The starting design is a nanobody modelled against an acyl dehydratase from Acetobacteraceae, lying with its CDR3 loop and one framework face across a largely nonpolar patch. Nobody measured binding here: every structure and every effect is a computed prediction.

Target: MMRDDALPEVSLLVDRAAILAYAAITDDFNPLHVDEAFAAGTPYGRPIAHGMLSLNLVWQSLRRAFGDAVPIALEVRFVRPVLQDTRVTAGGRRRAGDDGYEVWVRDAEGQDVIRGLAWPGVGGGRDA

Starting nanobody: EVQLVESGGGLVRAGGSLRLSCAASLRTSDDRDVYYGWFRQDPGKEREFVAAIDWSDGSTSYPDSVKGRFTISKDNARNAVYLQMNNLKPEDTAVYYCAVLVVSRATGEVDDYWGQGTQVTVSS

Co-folded model of the target and the binder:
């Protein structure tokens, strides 16, 4: 049976409550993440989310597709920050010619926040 | 590792001026965006943003509470920033902290580094 080309999408509205909750979990209260007055004076204009907040969505998409037991090699680049009050969506698509997936996190306008590659069945000890 | 040392605090009368300095012991790498900032905190209150400067282009920002009275500036050669505080008011009394915020372009992660603080007291 052939596997679908598209990974399940995972979305999050990255509002102030989401950012502050993540700050508390990680003990990372950097003003660029949590101080609205400071952030307003930067080119960003608003607080930005911690980068790992978006990366967790990619993992959720992969785990929905492949389950918890399959090792997955993942390679990502952060290409754009996520401003407070932005909805972002993780997804992916099977690559032609191998078992790998292109993965991403995108904003509502379709701009990439994260770009990456994932290889299900390849992990820390399976592929030499 | 970035280490920061503030100086220049003290006691002044309302309407007076002070100049705070913040010297960094190390510079960060060129692959990052860097912001220097001044923040202040009274005992039992939340930290308040006071001034910031983008290290690369020199653009500055201030909240309304200090705009027009405070000026942040930088000295690239000394790896230092300054806060000129004019027309000081009793409500400006606080411990003033210098901070450096470093944004990694590669990961989007933000690191912050803080000094120990310098006391500014403005009497009536």
């Amino acid at each position: 049976m052939m596997r679908d080309d598209a990974l399940p999408e995972v979305s999050l509205l990255v509002d102030r409550a989401a950012i502050l909750a993540y700050a508390a979990i990680t003990d990372d209260f950097n003003p660029l993440h949590v101080d609205e007055a400071f952030a307003a004076g930067t080119p960003y204009g608003r607080p930005i989310a911690h980068g790992m907040l978006s990366l967790n969505l990619v993992w959720q998409s992969l785990r929905r597709a492949f389950g918890d037991a399959v090792p997955i090699a993942l390679e990502v680049r952060f290409v754009r920050p996520v401003l407070q009050d932005t909805r972002v969506t993780a997804g992916g698509r099977r690559r032609a010619g191998d078992d790998g997936y292109e993965v991403w996190v995108r904003d509502a306008e379709g701009q990439d926040v994260i770009r990456g590659l994932a290889w299900p069945g390849v992990g820390g000890g399976r592929d030499a | 590792e970035v280490q920061l040392v503030e100086s220049g605090g003290g006691l002044v009368r309302a309407g007076g001026s002070l100049r705070l300095s913040c010297a960094a012991s190390l510079r960060t790498s060129d692959d990052r965006d860097v912001y220097y900032g001044w923040f202040r905190q009274d005992p039992g209150k939340e930290r308040e943003f006071v001034a910031a400067i983008d290290w690369s282009d020199g653009s500055t920002s201030y909240p309304d509470s200090v705009k027009g009275r405070f000026t942040i500036s930088k000295d690239n050669a000394r790896n230092a920033v300054y806060l000129q505080m004019n027309n000081l008011k009793p409500e400006d009394t606080a411990v003033y902290y210098c901070a450096v915020l470093v944004v990694s372009r590669a990961t989007g992660e933000v690191d912050d580094y803080w000094g120990q603080g310098t006391q500014v007291t403005v009497s009536s």

Residues are numbered sequentially along each chain, not by an antibody scheme. The binder's framework residues F39, F49 and W114 cover the target's P31, A37 and F38. From CDR3, L101, V103 and V110 gather around the target's L32, while T107 reaches its F78 and D112 rests on its N30. Each round makes a few swaps in the reference, the best design so far.

Round 1 tries Y35->H/T107->D/G108->R, and predicted affinity declines steeply. The binder's Y35, in CDR1, lay on the target's P43 and T107 on F78, while G108 had no lasting partner. The variant has no reliable pose. Putting a charge beside an aromatic ring may be costly, but the swaps cannot be separated.

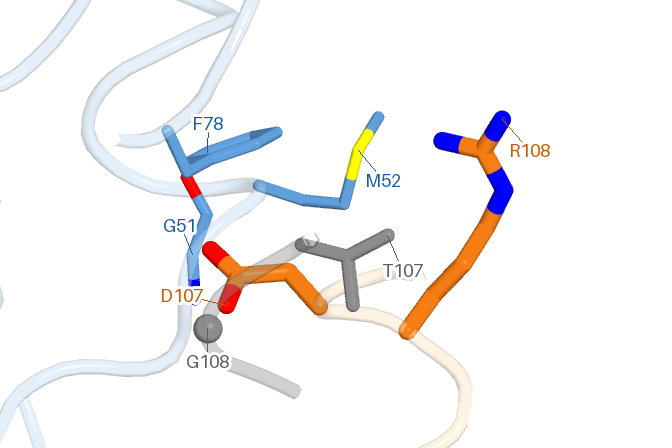
T107->D/G108->R overlaid on the earlier pose near target G51, M52 and F78, with old side chains gray, new ones orange and target residues blue. The close-ups each come from a single predicted structure, whose polar contacts are dashed; the text counts only contacts that most of the models share.

Under Y35->V/A52->Y/V110->S, in round 2, modelled binding is worse. CDR2's small A52 sat against the target's F38, and V110 against N30, L32 and H33. With the pose now uncertain, we can only infer that tyrosine crowds F38 or that the smaller side chains cover too little.

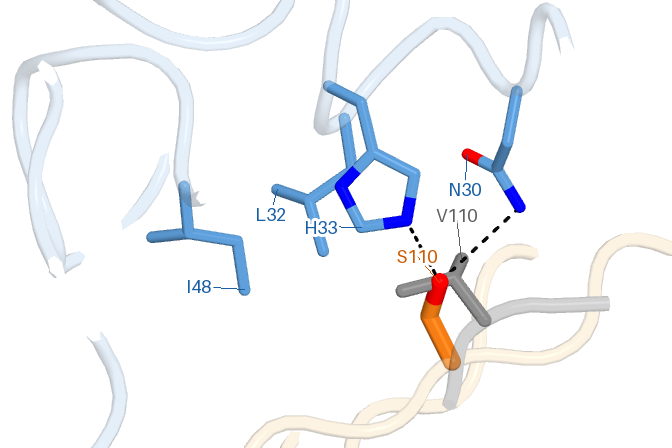
V110->S beside target N30, L32, H33 and I48.

With S61->F/E109->S/V110->A, round 3, predicted affinity falls. CDR2's S61 met the target's G41, and CDR3's E109 had no steady contact. No clear pose emerges. Phenylalanine may be too bulky near G41, and alanine offers L32 less surface than valine did.

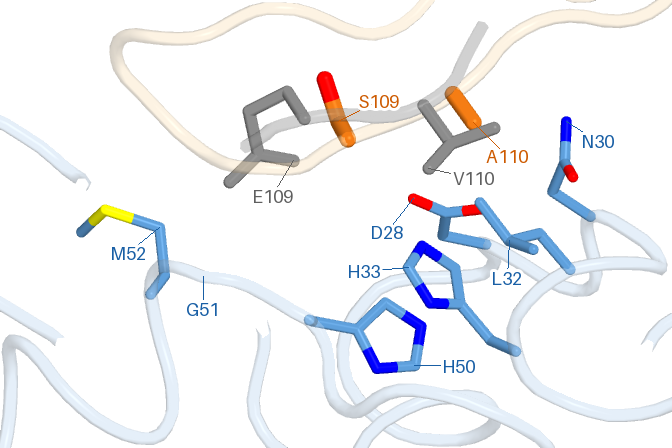
V110->A/E109->S with target N30, L32 and H33 among the surrounding residues.

Round 4 brings D54->E/G108->A, a large predicted improvement that becomes the reference. The contacts at these positions hardly explain it: CDR2 position 54 has no stable partner before or after, and A108 only grazes the target's I48. Elsewhere, the binder's Y35 now lies on the target's F38 and T42, so the gain might reflect a subtly different seating.

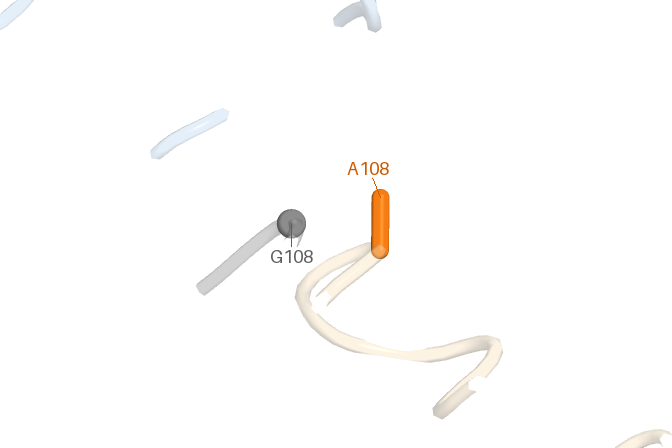
G108->A, with no target residue close enough to draw.

Under round 5's L101->Y/D112->E, computed binding is much worse. The binder's L101 fitted against the target's P31 and F38, and D112 against N30. Both replacements are longer and might overfill a snug junction, though the model cannot place the variant with confidence.

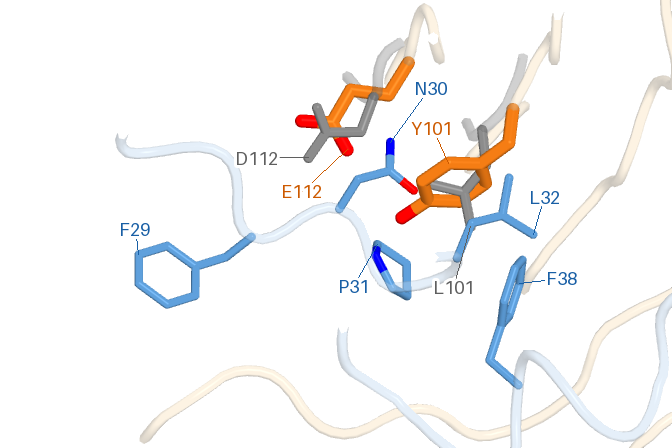
L101->Y/D112->E near target N30, P31, L32 and F38.

With Y35->A/V103->I in round 6, expected affinity drops sharply. No dependable pose remains. Alanine removes the ring that covered the target's F38 and T42, while isoleucine adds bulk where V103 met L32. The lost ring is the more drastic change, but either could matter.

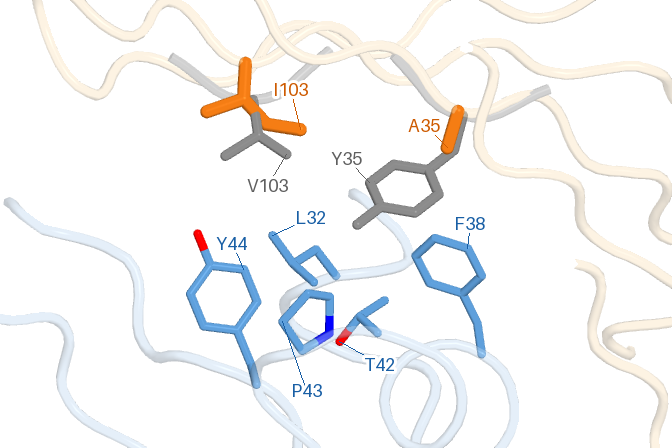
V103->I/Y35->A overlaid on the earlier pose, by target L32, F38 and T42.

Round 7, Y35->F/L101->F/D112->A, gives a large predicted decline. The binder loses the hydroxyl of the tyrosine lying on F38 and T42, gains a rigid ring beside P31 and trims its contact with N30. The pose is unresolved, which suggests that simply making this face greasier is not enough.

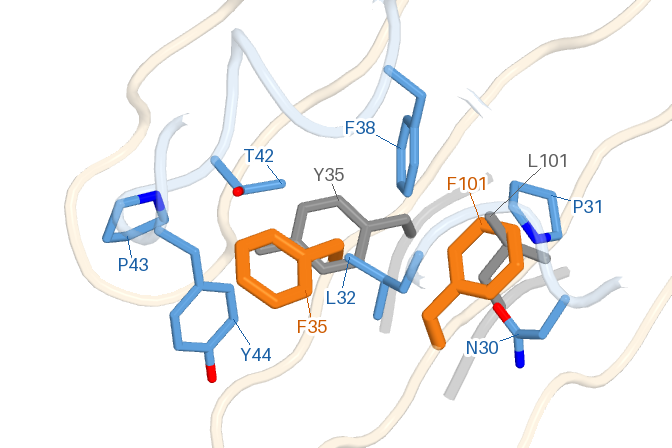
L101->F/Y35->F around target P31, F38 and T42.

Under A52->G/A108->L/D112->Q, round 8, modelled binding is far weaker. Glycine removes the methyl group that touched the target's F38, leucine enlarges a residue that only brushed I48, and glutamine lengthens the one on N30. Without a trustworthy pose, lost packing and new crowding are both plausible.

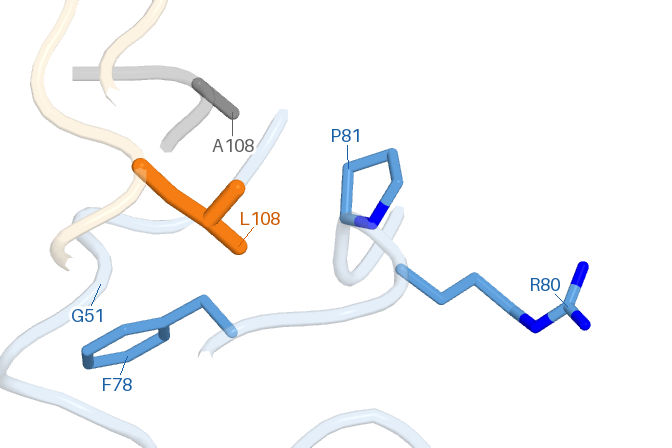
A108->L near target F78, R80 and P81.

With round 9's S61->Y/L101->N/A108->R, predicted affinity falls a long way. The binder's S61 and A108 had only glancing contacts, with G41 and I48, and both become bulky. Asparagine brings a polar amide to the nonpolar P31 and F38, probably a poor match, although the variant finds no settled position.

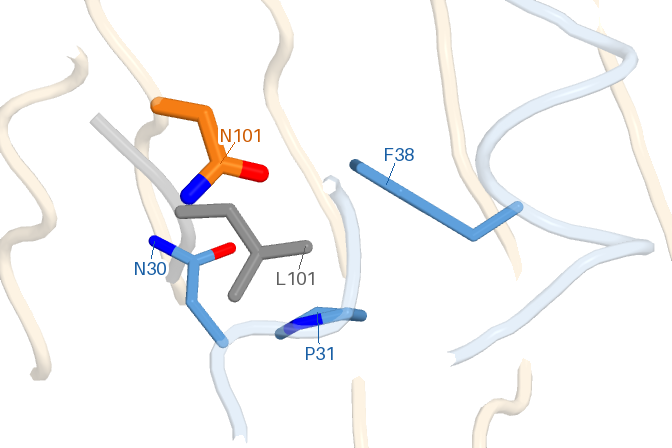
L101->N beside target N30, P31 and F38.

Round 10 tests L101->S/V103->D/V110->A, and computed affinity declines heavily. These CDR3 side chains together covered the target's P31, L32, H33 and F38. No convincing pose survives, plausibly because the swaps strip away nonpolar surface and put a charge next to L32.

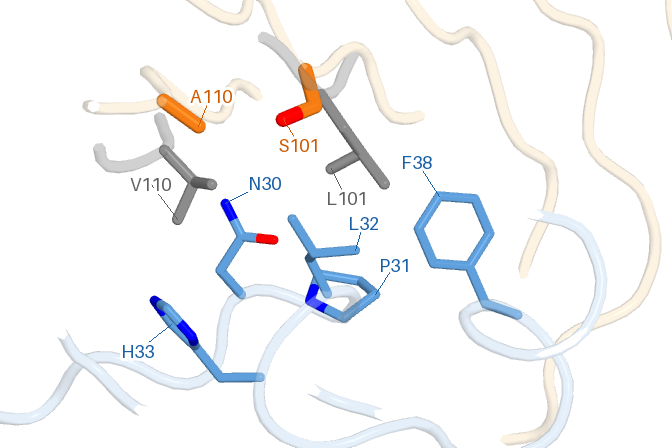
V110->A/L101->S overlaid on the earlier pose, facing target P31, L32, H33 and F38.

Under Y35->A/L101->Q/T107->V, in round 11, predicted binding is much poorer. The binder's Y35 and L101 both leaned on the target's F38, whereas T107 only skimmed F78. The pose is again uncertain, and a greasier position 107 seems unable to make up for uncovering F38.

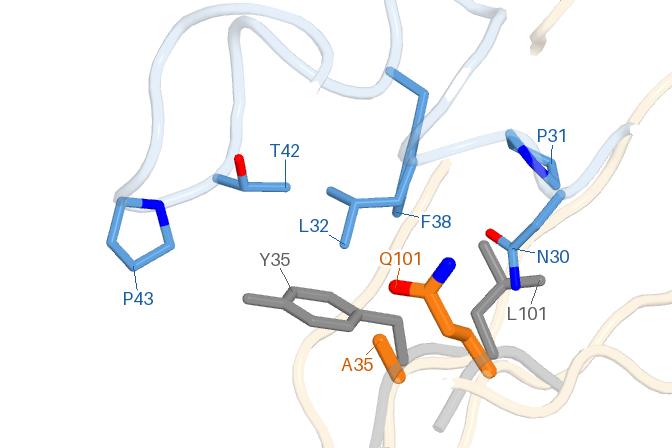
L101->Q/Y35->A overlaid on the earlier pose, near target P31, F38 and T42.

With V110->T/D112->Y, round 12, expected affinity falls steeply. Threonine keeps the shape of the valine that lay on the target's N30, L32 and H33, while tyrosine is far larger than the aspartate on N30. No firm pose shows which change matters.

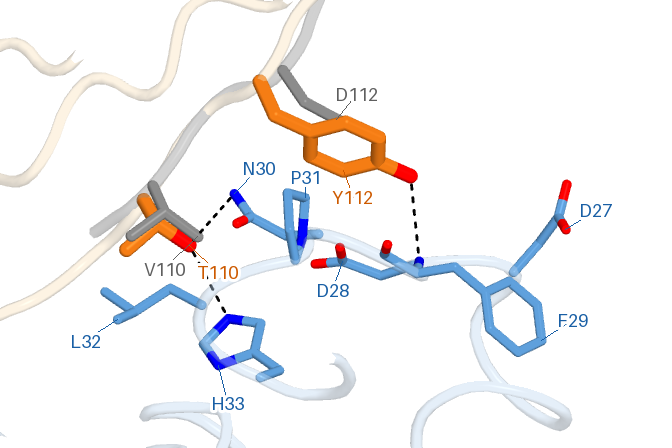
V110->T/D112->Y along the target stretch from D27 to H33.

Round 13 makes T107->K/A108->G/V110->T, a predicted improvement that takes over as the reference. K107 brushes the target's F78 much as threonine did, and the restored G108 gives up the light touch on I48. T110 no longer rests on N30, but stays against L32 and H33 and adds a hydrogen bond to H33.

That bond is an attractive explanation, since threonine supplies a hydroxyl while keeping a methyl for packing, but the swap was never tested alone. Its presence here also casts suspicion on D112->Y in round 12.

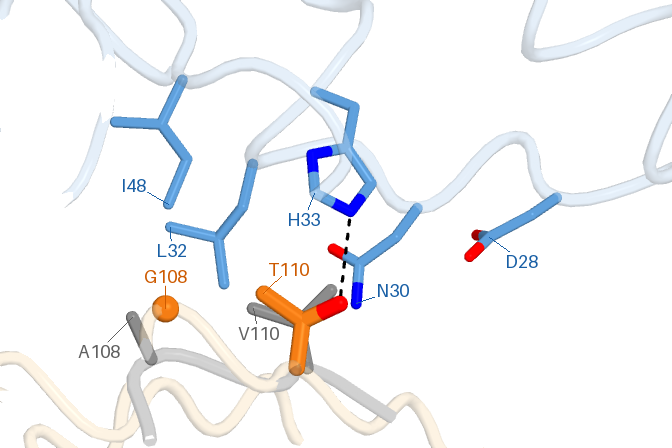
V110->T/A108->G with target N30, L32, H33 and I48.

Under round 14's V103->R/A106->R, modelled binding is far worse. The binder's V103 nestled against the target's L32 and Y44, and A106 lightly met F78, V79 and R80. The variant cannot be placed reliably. One arginine may disrupt nonpolar packing, and the other may be repelled by R80.

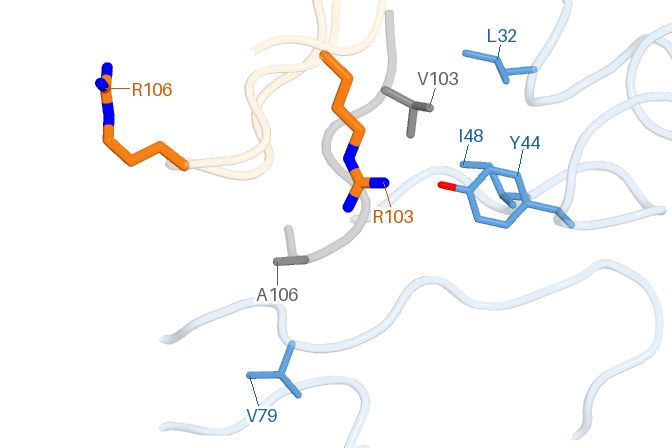
V103->R/A106->R overlaid on the earlier pose, near target L32, Y44 and V79.

With L101->S/T110->S/D112->Q in round 15, predicted affinity drops markedly. The serines give up carbon that covered the target's P31, F38 and L32, though position 110 keeps a hydroxyl. Glutamine removes a like-charge pairing between the binder's D112 and the target's D28. Any relief appears outweighed, and no clear pose results.

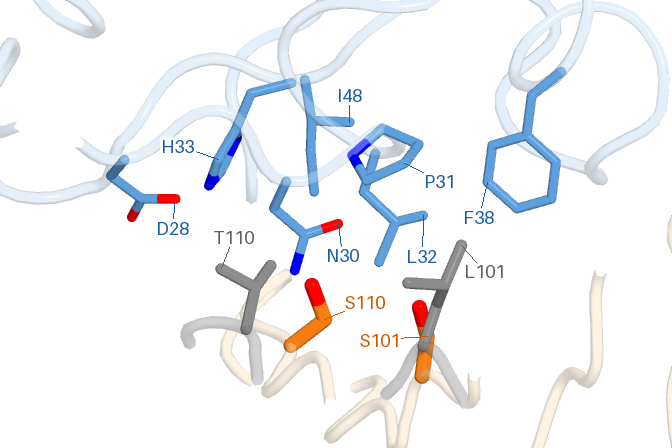
T110->S/L101->S overlaid on the earlier pose, by target P31, L32, H33 and F38.

Round 16, Y35->F/V103->R, is a large predicted decline. Here the variant does settle, but differently: the binder's F35 lies on P43 instead of F38 and T42, and R103 leaves L32 and Y44 for P81. A long, charged side chain probably cannot fill valine's nonpolar niche, though the missing tyrosine hydroxyl may contribute.

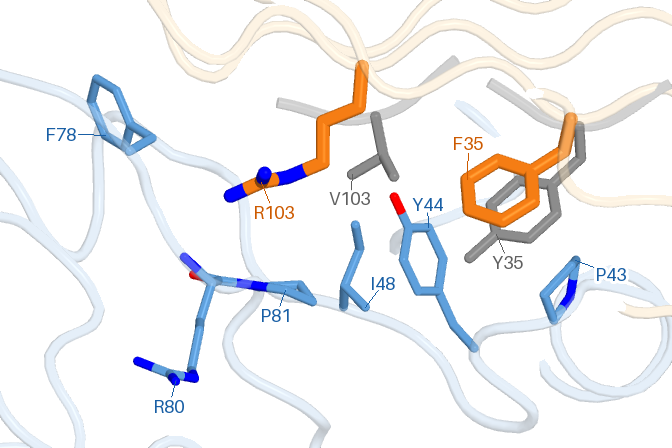
Y35->F/V103->R with the old binder overlaid on the new pose, near target P43, Y44 and P81.

The best design overall is round 13's, which differs from the start by D54->E/T107->K/V110->T. It is predicted to bind far better than the start, with moderate confidence in its modelled interface.

Final nanobody: EVQLVESGGGLVRAGGSLRLSCAASLRTSDDRDVYYGWFRQDPGKEREFVAAIEWSDGSTSYPDSVKGRFTISKDNARNAVYLQMNNLKPEDTAVYYCAVLVVSRAKGETDDYWGQGTQVTVSS

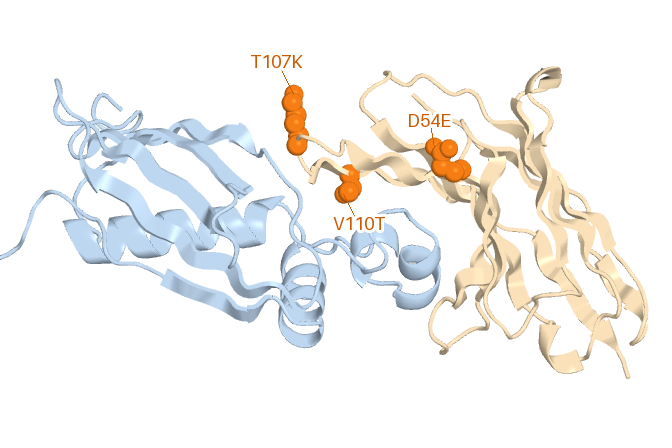
The final complex, with the target pale blue, the binder pale orange and side chains that differ from the start as orange spheres.

For this target, the predictions favor close nonpolar cover of P31, L32 and F38. On the binder, that means leucine at 101, valine at 103, tyrosine at 35 and a small alanine at 52, backed by framework F39, F49 and W114. Around that core they favor well-placed polar groups: T110 hydrogen-bonds to the target's H33, R47 to the backbone of F29, and the backbone of D111 to N30. Aspartate is the safest choice at 112 despite the target's nearby D28, and the best design also carries E54 and K107, for reasons the contacts leave open.

The changes to avoid appear to be charge at 103, aromatic or polar replacements at 101, shrinking 35 or 110, and bulk at 52, 61 or 108. Because the swaps always came in groups, these are patterns across predicted variants rather than verdicts on single residues.